The target is a DUF7344 domain-containing protein from Halobacteria: MSEVFKLLSHHRRRVALKYLATQAGATPVSDVADQIALLEGEHTRDRYERICTSLVHAHLPILADAGAIGYDHDREVVELRDQRTDILQYLDH

The starting design is an 89-residue minibinder: MITVEDVESILERALKSVDAEKLVELDDELEKLEEGVENLNISLGFRIEDGKIDPFFVIIKNGKVYQFPVEGKEDIEKIKDKLIEILRQ

Co-folded model of the target and the binder:
């Protein structure tokens, strides 16, 4: 129970999950980072690259450990896992 | 303006942390520190395996990548030495 609230405590994780819910399968990490950068309101190359770093090294590992996503590090793609679509009910605008 | 002391403080707190969310907060602090320095990316990441969290520190300067474990004070000293070298260039 508190796990779900922790998963959703950071805005970059919330945006990632919301975006993946609109996608039809394996999604490039770069696309997730683009969406986050757009919503943060500053889409520079430096900002984009920092967001990619935080996704790859911190947020995606957290989401994968919780079973919310499948993360293929070598192919740099992510996909929402069917087993944890229950957490999407807590993602309000 | 970034200082080595600010980064050291963050890394010492990372050594004390067993919580991924705390480590994310520390990485957010690093993100703010780097805003004033061109072509510098400093970040705190981690691997999670069987519930064990293994933090690491990454410096990217002018496209060059340096990665360090954050497992003890000796690691922090190596990171400080590299940062001093990089910031003097």
């Amino acid at each position: 129970m508190s796990e779900v609230f922790k998963l959703l405590s950071h805005h970059r994780r919330r945006v990632a999950l919301k975006y993946l819910a609109t996608q039809a399968g394996a999604t490039p990490v770069s696309d997730v980072a683009d969406q986050i950068a757009l919503l943060e309101g500053e889409h520079t190359r430096d900002r984009y690259e920092r967001i990619c770093t935080s996704l790859v090294h911190a947020h995606l590992p957290i989401l994968a450990d919780a079973g919310a996503i499948g993360y293929d590090h070598d192919r740099e793609v992510v996909e929402l896992r069917d087993q944890r679509t229950d957490i999407l009910q807590y993602l309000d605008h | 303006m970034i200082t080595v002391e600010d980064v050291e403080s963050i890394l010492e707190r990372a050594l004390k942390s067993v919580d991924a969310e705390k480590l994310v907060e520390l990485d957010d602090e690093l993100e703010k520190l780097e805003e004033g320095v061109e072509n510098l990316n400093i970040s705190l990441g981690f691997r999670i395996e069987d519930g064990k969290i293994d933090p690491f520190f990454v410096i990217i300067k002018n496209g060059k990548v340096y990665q360090f474990p954050v497992e003890g004070k000796e690691d922090i000293e190596k990171i400080k030495d590299k940062l001093i070298e990089i910031l003097r260039q």

The site is mostly helical. It includes a basic region, with target R12, R13, R47 and R50 near H10, and a less polar stretch around target A58, P61 and I62, with T53 and H57 alongside. The binder's second helix faces the arginines with acidic side chains, while its first two strands lie against the region around target H57. All structures and outcomes here come from prediction, and none from an experiment. A design is carried forward only if it improves on the running best.

We begin with E38→K/F56→Y. Binder E38 is a loop residue with no steady contact, and F56, in the second strand, rests against target H57. The pair, placed in the starting design, is predicted to favor binding and becomes the running best. Y56 keeps the ring contact and adds a hydrogen bond to target H57, K38 grazes target D46, and binder N41 and S43 engage target T53. The new hydroxyl is a plausible cause, though neither substitution is tested alone.

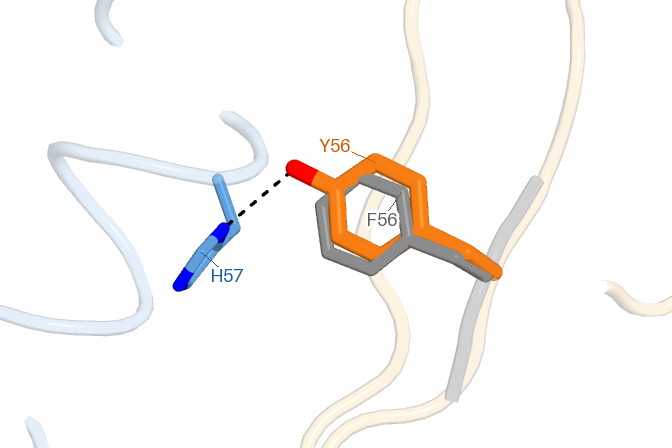
F56→Y beside target H57, with the old side chain gray, the new one orange and target residues blue. Each close-up shows one of several predicted models, with close polar atoms joined by dashes; some don't hold up in repeat predictions, and the text doesn't count them.

Next is E34→P/K38→R. Binder E34, in the second helix, lies against target R50 and forms a salt bridge with it, while K38 only brushes target D46. This variant is expected to bind about as well as the running best. Neither new residue holds a contact, binder N41 now leans on target R50, and S43 loses its hydrogen bond. The E34 salt bridge thus seems dispensable, at least in this pairing.

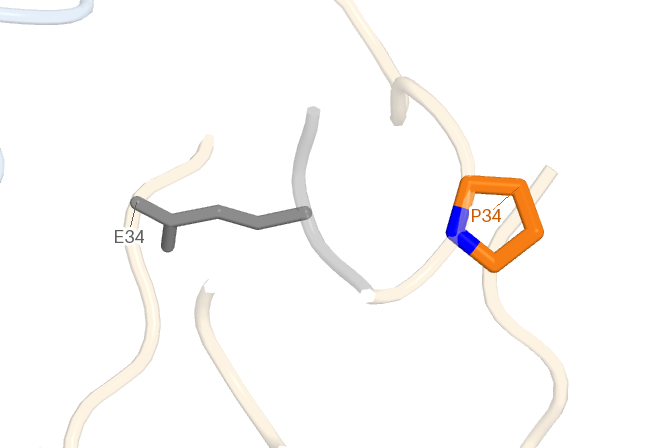
E34→P, with the old binder laid onto the new pose and no target residue near enough to draw.

In E21→I/L44→F, the helical E21 starts in a salt bridge with target R13, and L44, in the first strand, skims target A58. Relative to the running best, the predicted interaction is much weaker. I21 meets target K6 and I62, while F44 makes only glancing contact with target H57 and A58. The added nonpolar contact may be poor compensation for a charge pair, or the ring may fit badly.

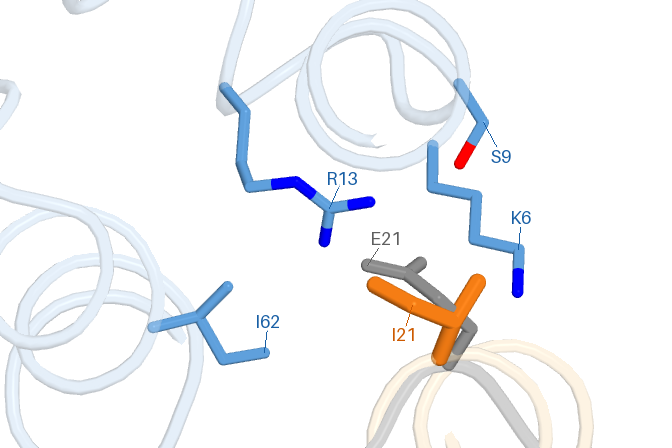
E21→I with target K6, S9, R13 and I62.

D27→H/I42→L changes two partners of target R50. Each makes a backbone hydrogen bond with it, and D27 adds a salt bridge. The substitutions sharply reduce predicted affinity. H27 settles against target S54, L42 has no lasting contact, and binder E31 also loses its salt bridge to target R50. Histidine lacks aspartate's negative charge, so the likely cost is a poorly paired arginine.

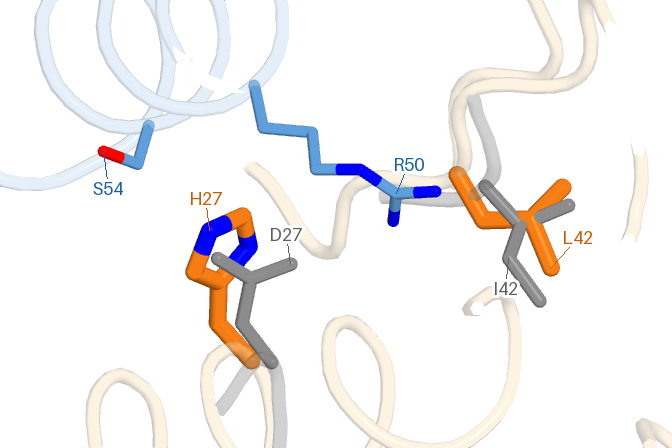
D27→H/I42→L with target R50 and S54.

L44→F/F46→W enlarges two residues of the first strand. L44 is at the fringe of target A58, while F46 covers target A58 and I62 and hydrogen-bonds to target H57, backbone to backbone. This pair seems very unfavorable to binding in the prediction. The binder cannot be placed reliably, so new contacts are unknown. Crowding near target A58 is one possible explanation.

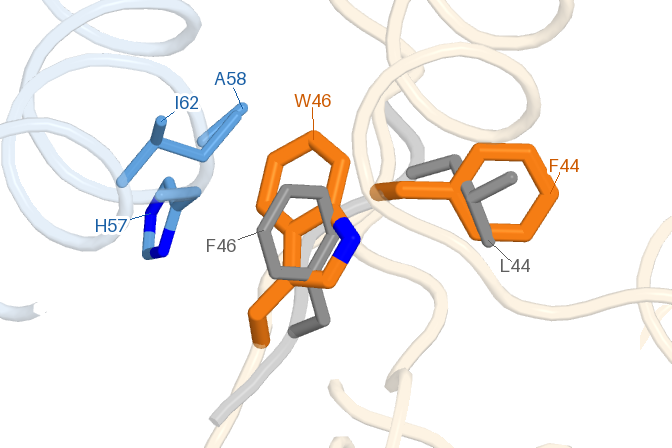
L44→F/F46→W laid onto the earlier pose, with target H57, A58 and I62.

Consider E34→L/S43→D, where E34 pairs with target R50 and the strand residue S43 hydrogen-bonds to target T53. The variant is predicted to bind far less avidly than the running best, and its position on the target is uncertain. Because E34→P was tolerated, suspicion falls on putting a charge at 43, although leucine at 34 may bring problems of its own.

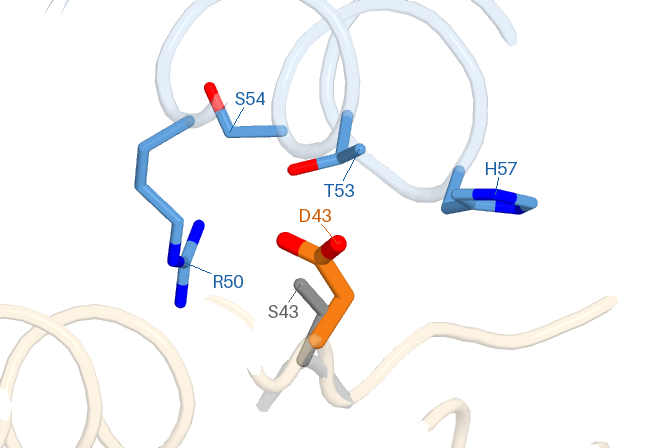
S43→D laid onto the earlier pose, with target R50, T53, S54 and H57.

E31→D/N41→G shortens two side chains. The helical E31 forms salt bridges with target R12, R47 and R50, and N41, in the first strand, lies against target T53 and hydrogen-bonds to it. The modelled interaction becomes much weaker, with no dependable arrangement of the complex. Aspartate keeps the charge but may lack the reach, while glycine removes a polar side chain and may loosen the strand.

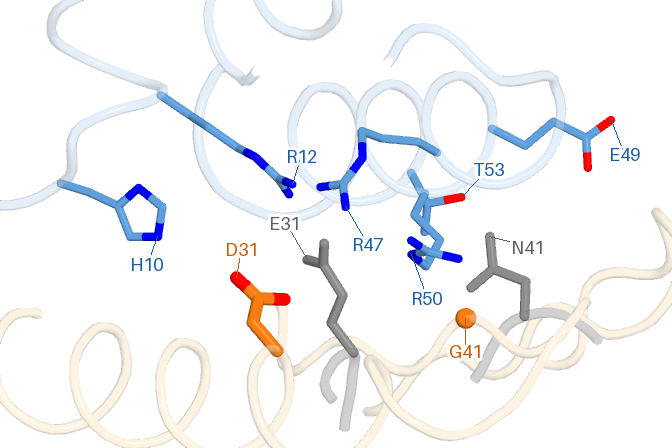
E31→D/N41→G with target H10, R12, R47, E49, R50 and T53.

E34→A/Y56→A trims the side chains facing target R50 and H57, respectively. These substitutions greatly reduce predicted affinity and leave the binding geometry unresolved. Alanine can supply neither the broad face nor the hydroxyl that tyrosine offers target H57, but the change at 34 could share the blame.

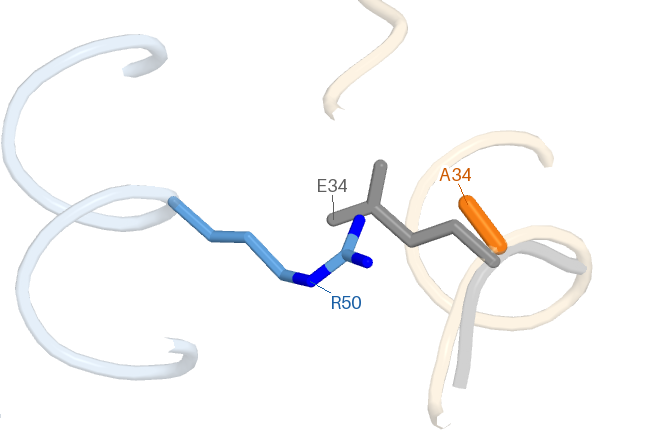
E34→A with target R50.

S43→Y/I48→P alters the first strand, where S43 bonds to target T53 and I48 rests on target I62 and D65. In the running best, the pair appears strongly unfavorable to predicted binding. No trustworthy placement emerges. Tyrosine may be too large for the serine's space, and proline, lacking a backbone NH, often disrupts strands.

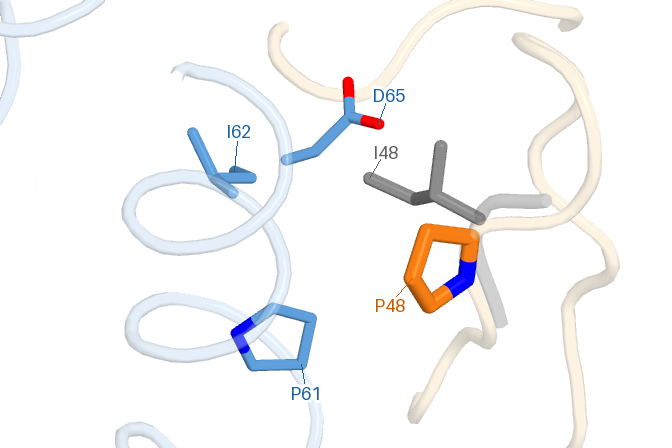
I48→P laid onto the earlier pose, with target P61, I62 and D65.

L30→M/E34→A concerns the second helix, where L30 grazes target R50 and E34 forms a salt bridge with it. The variant is expected to bind much less avidly than the running best. M30 has no steady contact. Binder A34 and L40 make backbone hydrogen bonds with target R50, but D27 and E31 lose their salt bridges to it. That wider loss, which did not accompany E34→P, probably matters more than the missing glutamate itself.

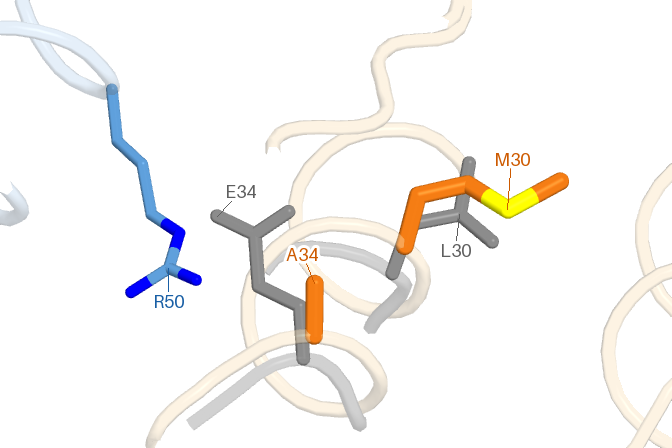
L30→M/E34→A with target R50.

In N39→R/F46→Y, the loop residue N39 begins in slight contact with target D46, and F46 sits over target A58 and I62. The predicted interaction is far weaker than that of the running best. R39 comes near target R45, where like charges could repel. Y46 keeps the phenylalanine's contacts and bonds to the backbone of target I62, but binder I48 loses hold of target I62 and D65. Either change could be costly.

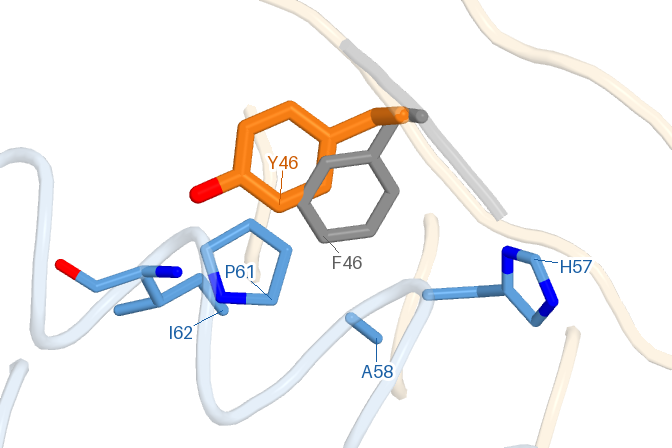
F46→Y with target H57, A58, P61 and I62.

L11→A/Q67→I changes the first helix and third strand, at positions with no steady target contact. The substitutions enhance predicted affinity, and this design becomes the running best. Neither new residue engages the target. Elsewhere, binder N41 and S43 gain hydrogen bonds to target R50, and S43 now rests on target T53 instead of bonding to it. Some close contact is lost at binder E34 and N41. The effect is presumably indirect, and the contacts do not reveal its cause.

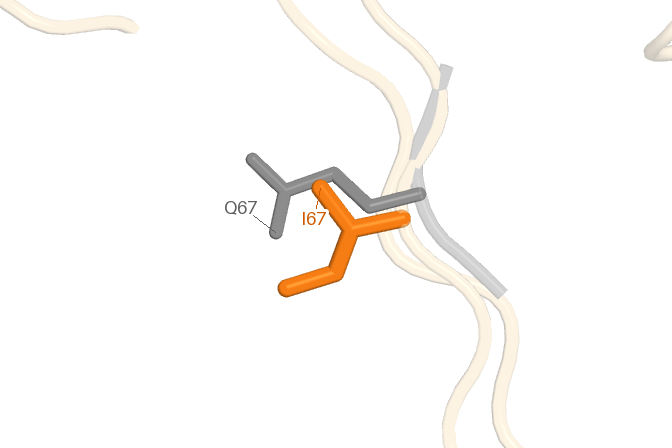
Q67→I, with no target residue near enough to draw.

V24→Y/G45→H adds bulk to both helix and strand. V24 nestles against target H10 and H59, and G45 lightly meets target H57. The prediction suggests that this pair is highly unfavorable to binding, and it yields no reliable pose. Small residues may be what lets these surfaces approach closely.

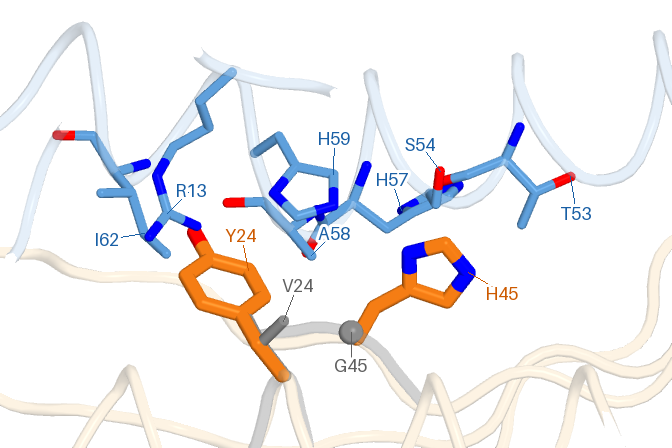
V24→Y/G45→H laid onto the earlier pose, with target R13, T53, S54, H57, A58, H59 and I62.

E21→N/F46→Y revisits the salt bridge to target R13 and the ring over target A58 and I62. This variant is predicted to bind less avidly than the running best. N21 keeps only a hydrogen bond to target R13. Y46 adds contact with target P61 and hydrogen bonds to target D65 and the I62 backbone, yet binder I48 again loses its contacts. Tyrosine seems to gain at its neighbor's expense, and the lost charge at 21 may also count.

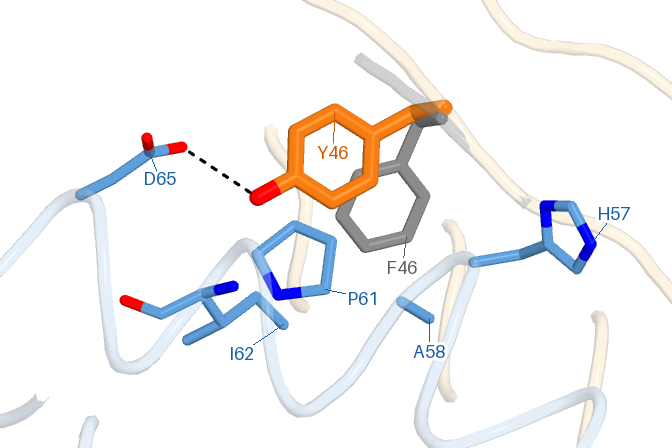
F46→Y with target H57, A58, P61, I62 and D65.

In N41→D/F46→M, N41 starts with hydrogen bonds to target R50 and T53, and F46 with its contacts at target H57, A58 and I62. The modelled interaction is neither clearly stronger nor weaker, so the running best stays. D41 forms a salt bridge with target R50 and still bonds to T53, while binder E31 loses its bridge to target R47. M46 reproduces the phenylalanine's contacts, suggesting that a nonpolar side chain can serve here without a ring.

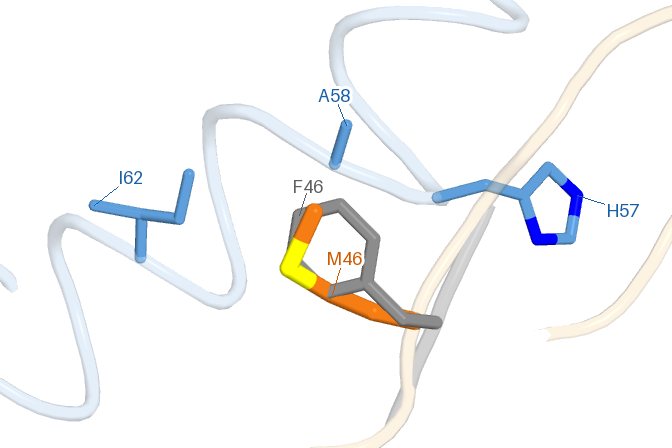
F46→M with target H57, A58 and I62.

D27→H/I42→M again replaces the aspartate paired with target R50 and the isoleucine that shares a backbone hydrogen bond with it. Predicted affinity falls steeply. The binder shifts, H27 lies against target S54, M42 holds no contact, and binder E31 loses its bridges to target R47 and R50. The repeated result points to H27, but both designs also replace I42, whose branched shape may help position the strand.

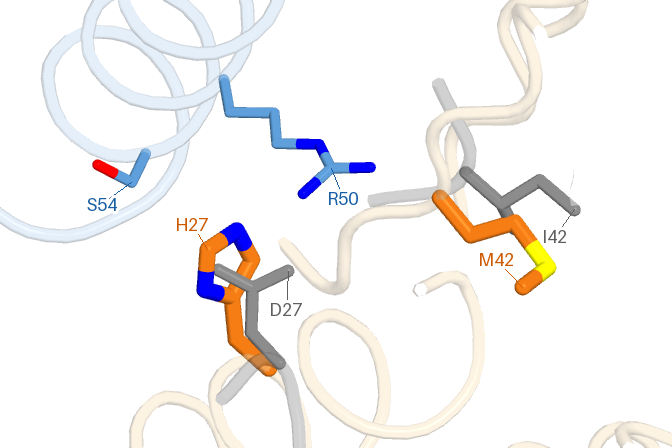
D27→H/I42→M with target R50 and S54.

E31→V/E34→Q neutralizes two glutamates, E31 bridging target R12, R47 and R50, and E34 bridging target R50. The pair appears very unfavorable to predicted binding, and the complex has no well-defined arrangement. Since a design can do without the charge at 34, E31 is the likelier source of the loss.

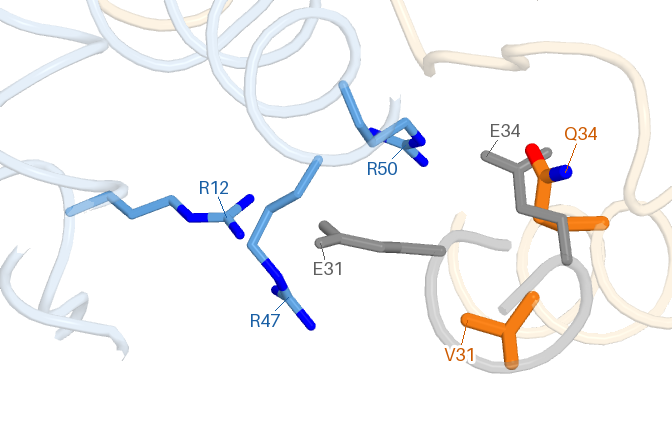
E31→V/E34→Q laid onto the earlier pose, with target R12, R47 and R50.

The best design overall carries L11→A/E38→K/F56→Y/Q67→I. It is predicted to bind far better than the start, with a confidently modelled interface: MITVEDVESIAERALKSVDAEKLVELDDELEKLEEGVKNLNISLGFRIEDGKIDPYFVIIKNGKVYIFPVEGKEDIEKIKDKLIEILRQ

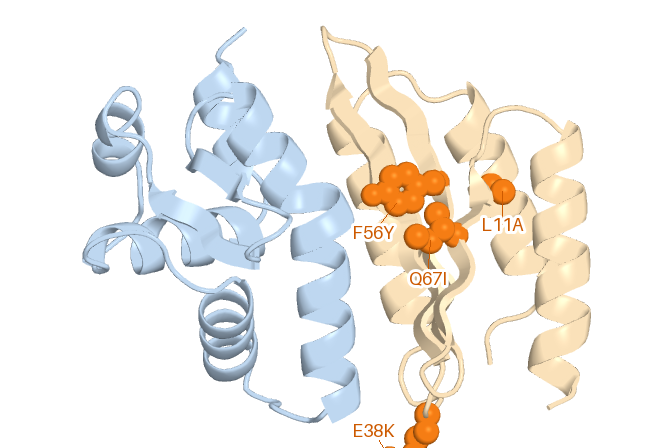
The final complex, with the target pale blue, the binder pale orange and the side chains that differ from the start as orange spheres.

What does this target want? With the caution that substitutions always came in pairs, the predictions favor an acidic helix facing its arginines: binder E21 for target R13, D27 for R50, and the longer E31 for R12, R47 and R50. The charge at binder 34 appears less essential. Beside that helix, they favor I42 flanked by small polar residues, asparagine or aspartate at 41 and serine at 43, which engage target R50 and T53.

Toward target H57, A58 and I62, the predictions favor tyrosine at binder 56, phenylalanine or methionine at 46, and isoleucine at 48. They disfavor extra bulk at binder 24 and 43 through 46, proline at 48, a positive charge near target R45, and changes that pull D27 and E31 away from target R50. Added contacts alone are a poor guide, particularly when they displace those of a neighbor.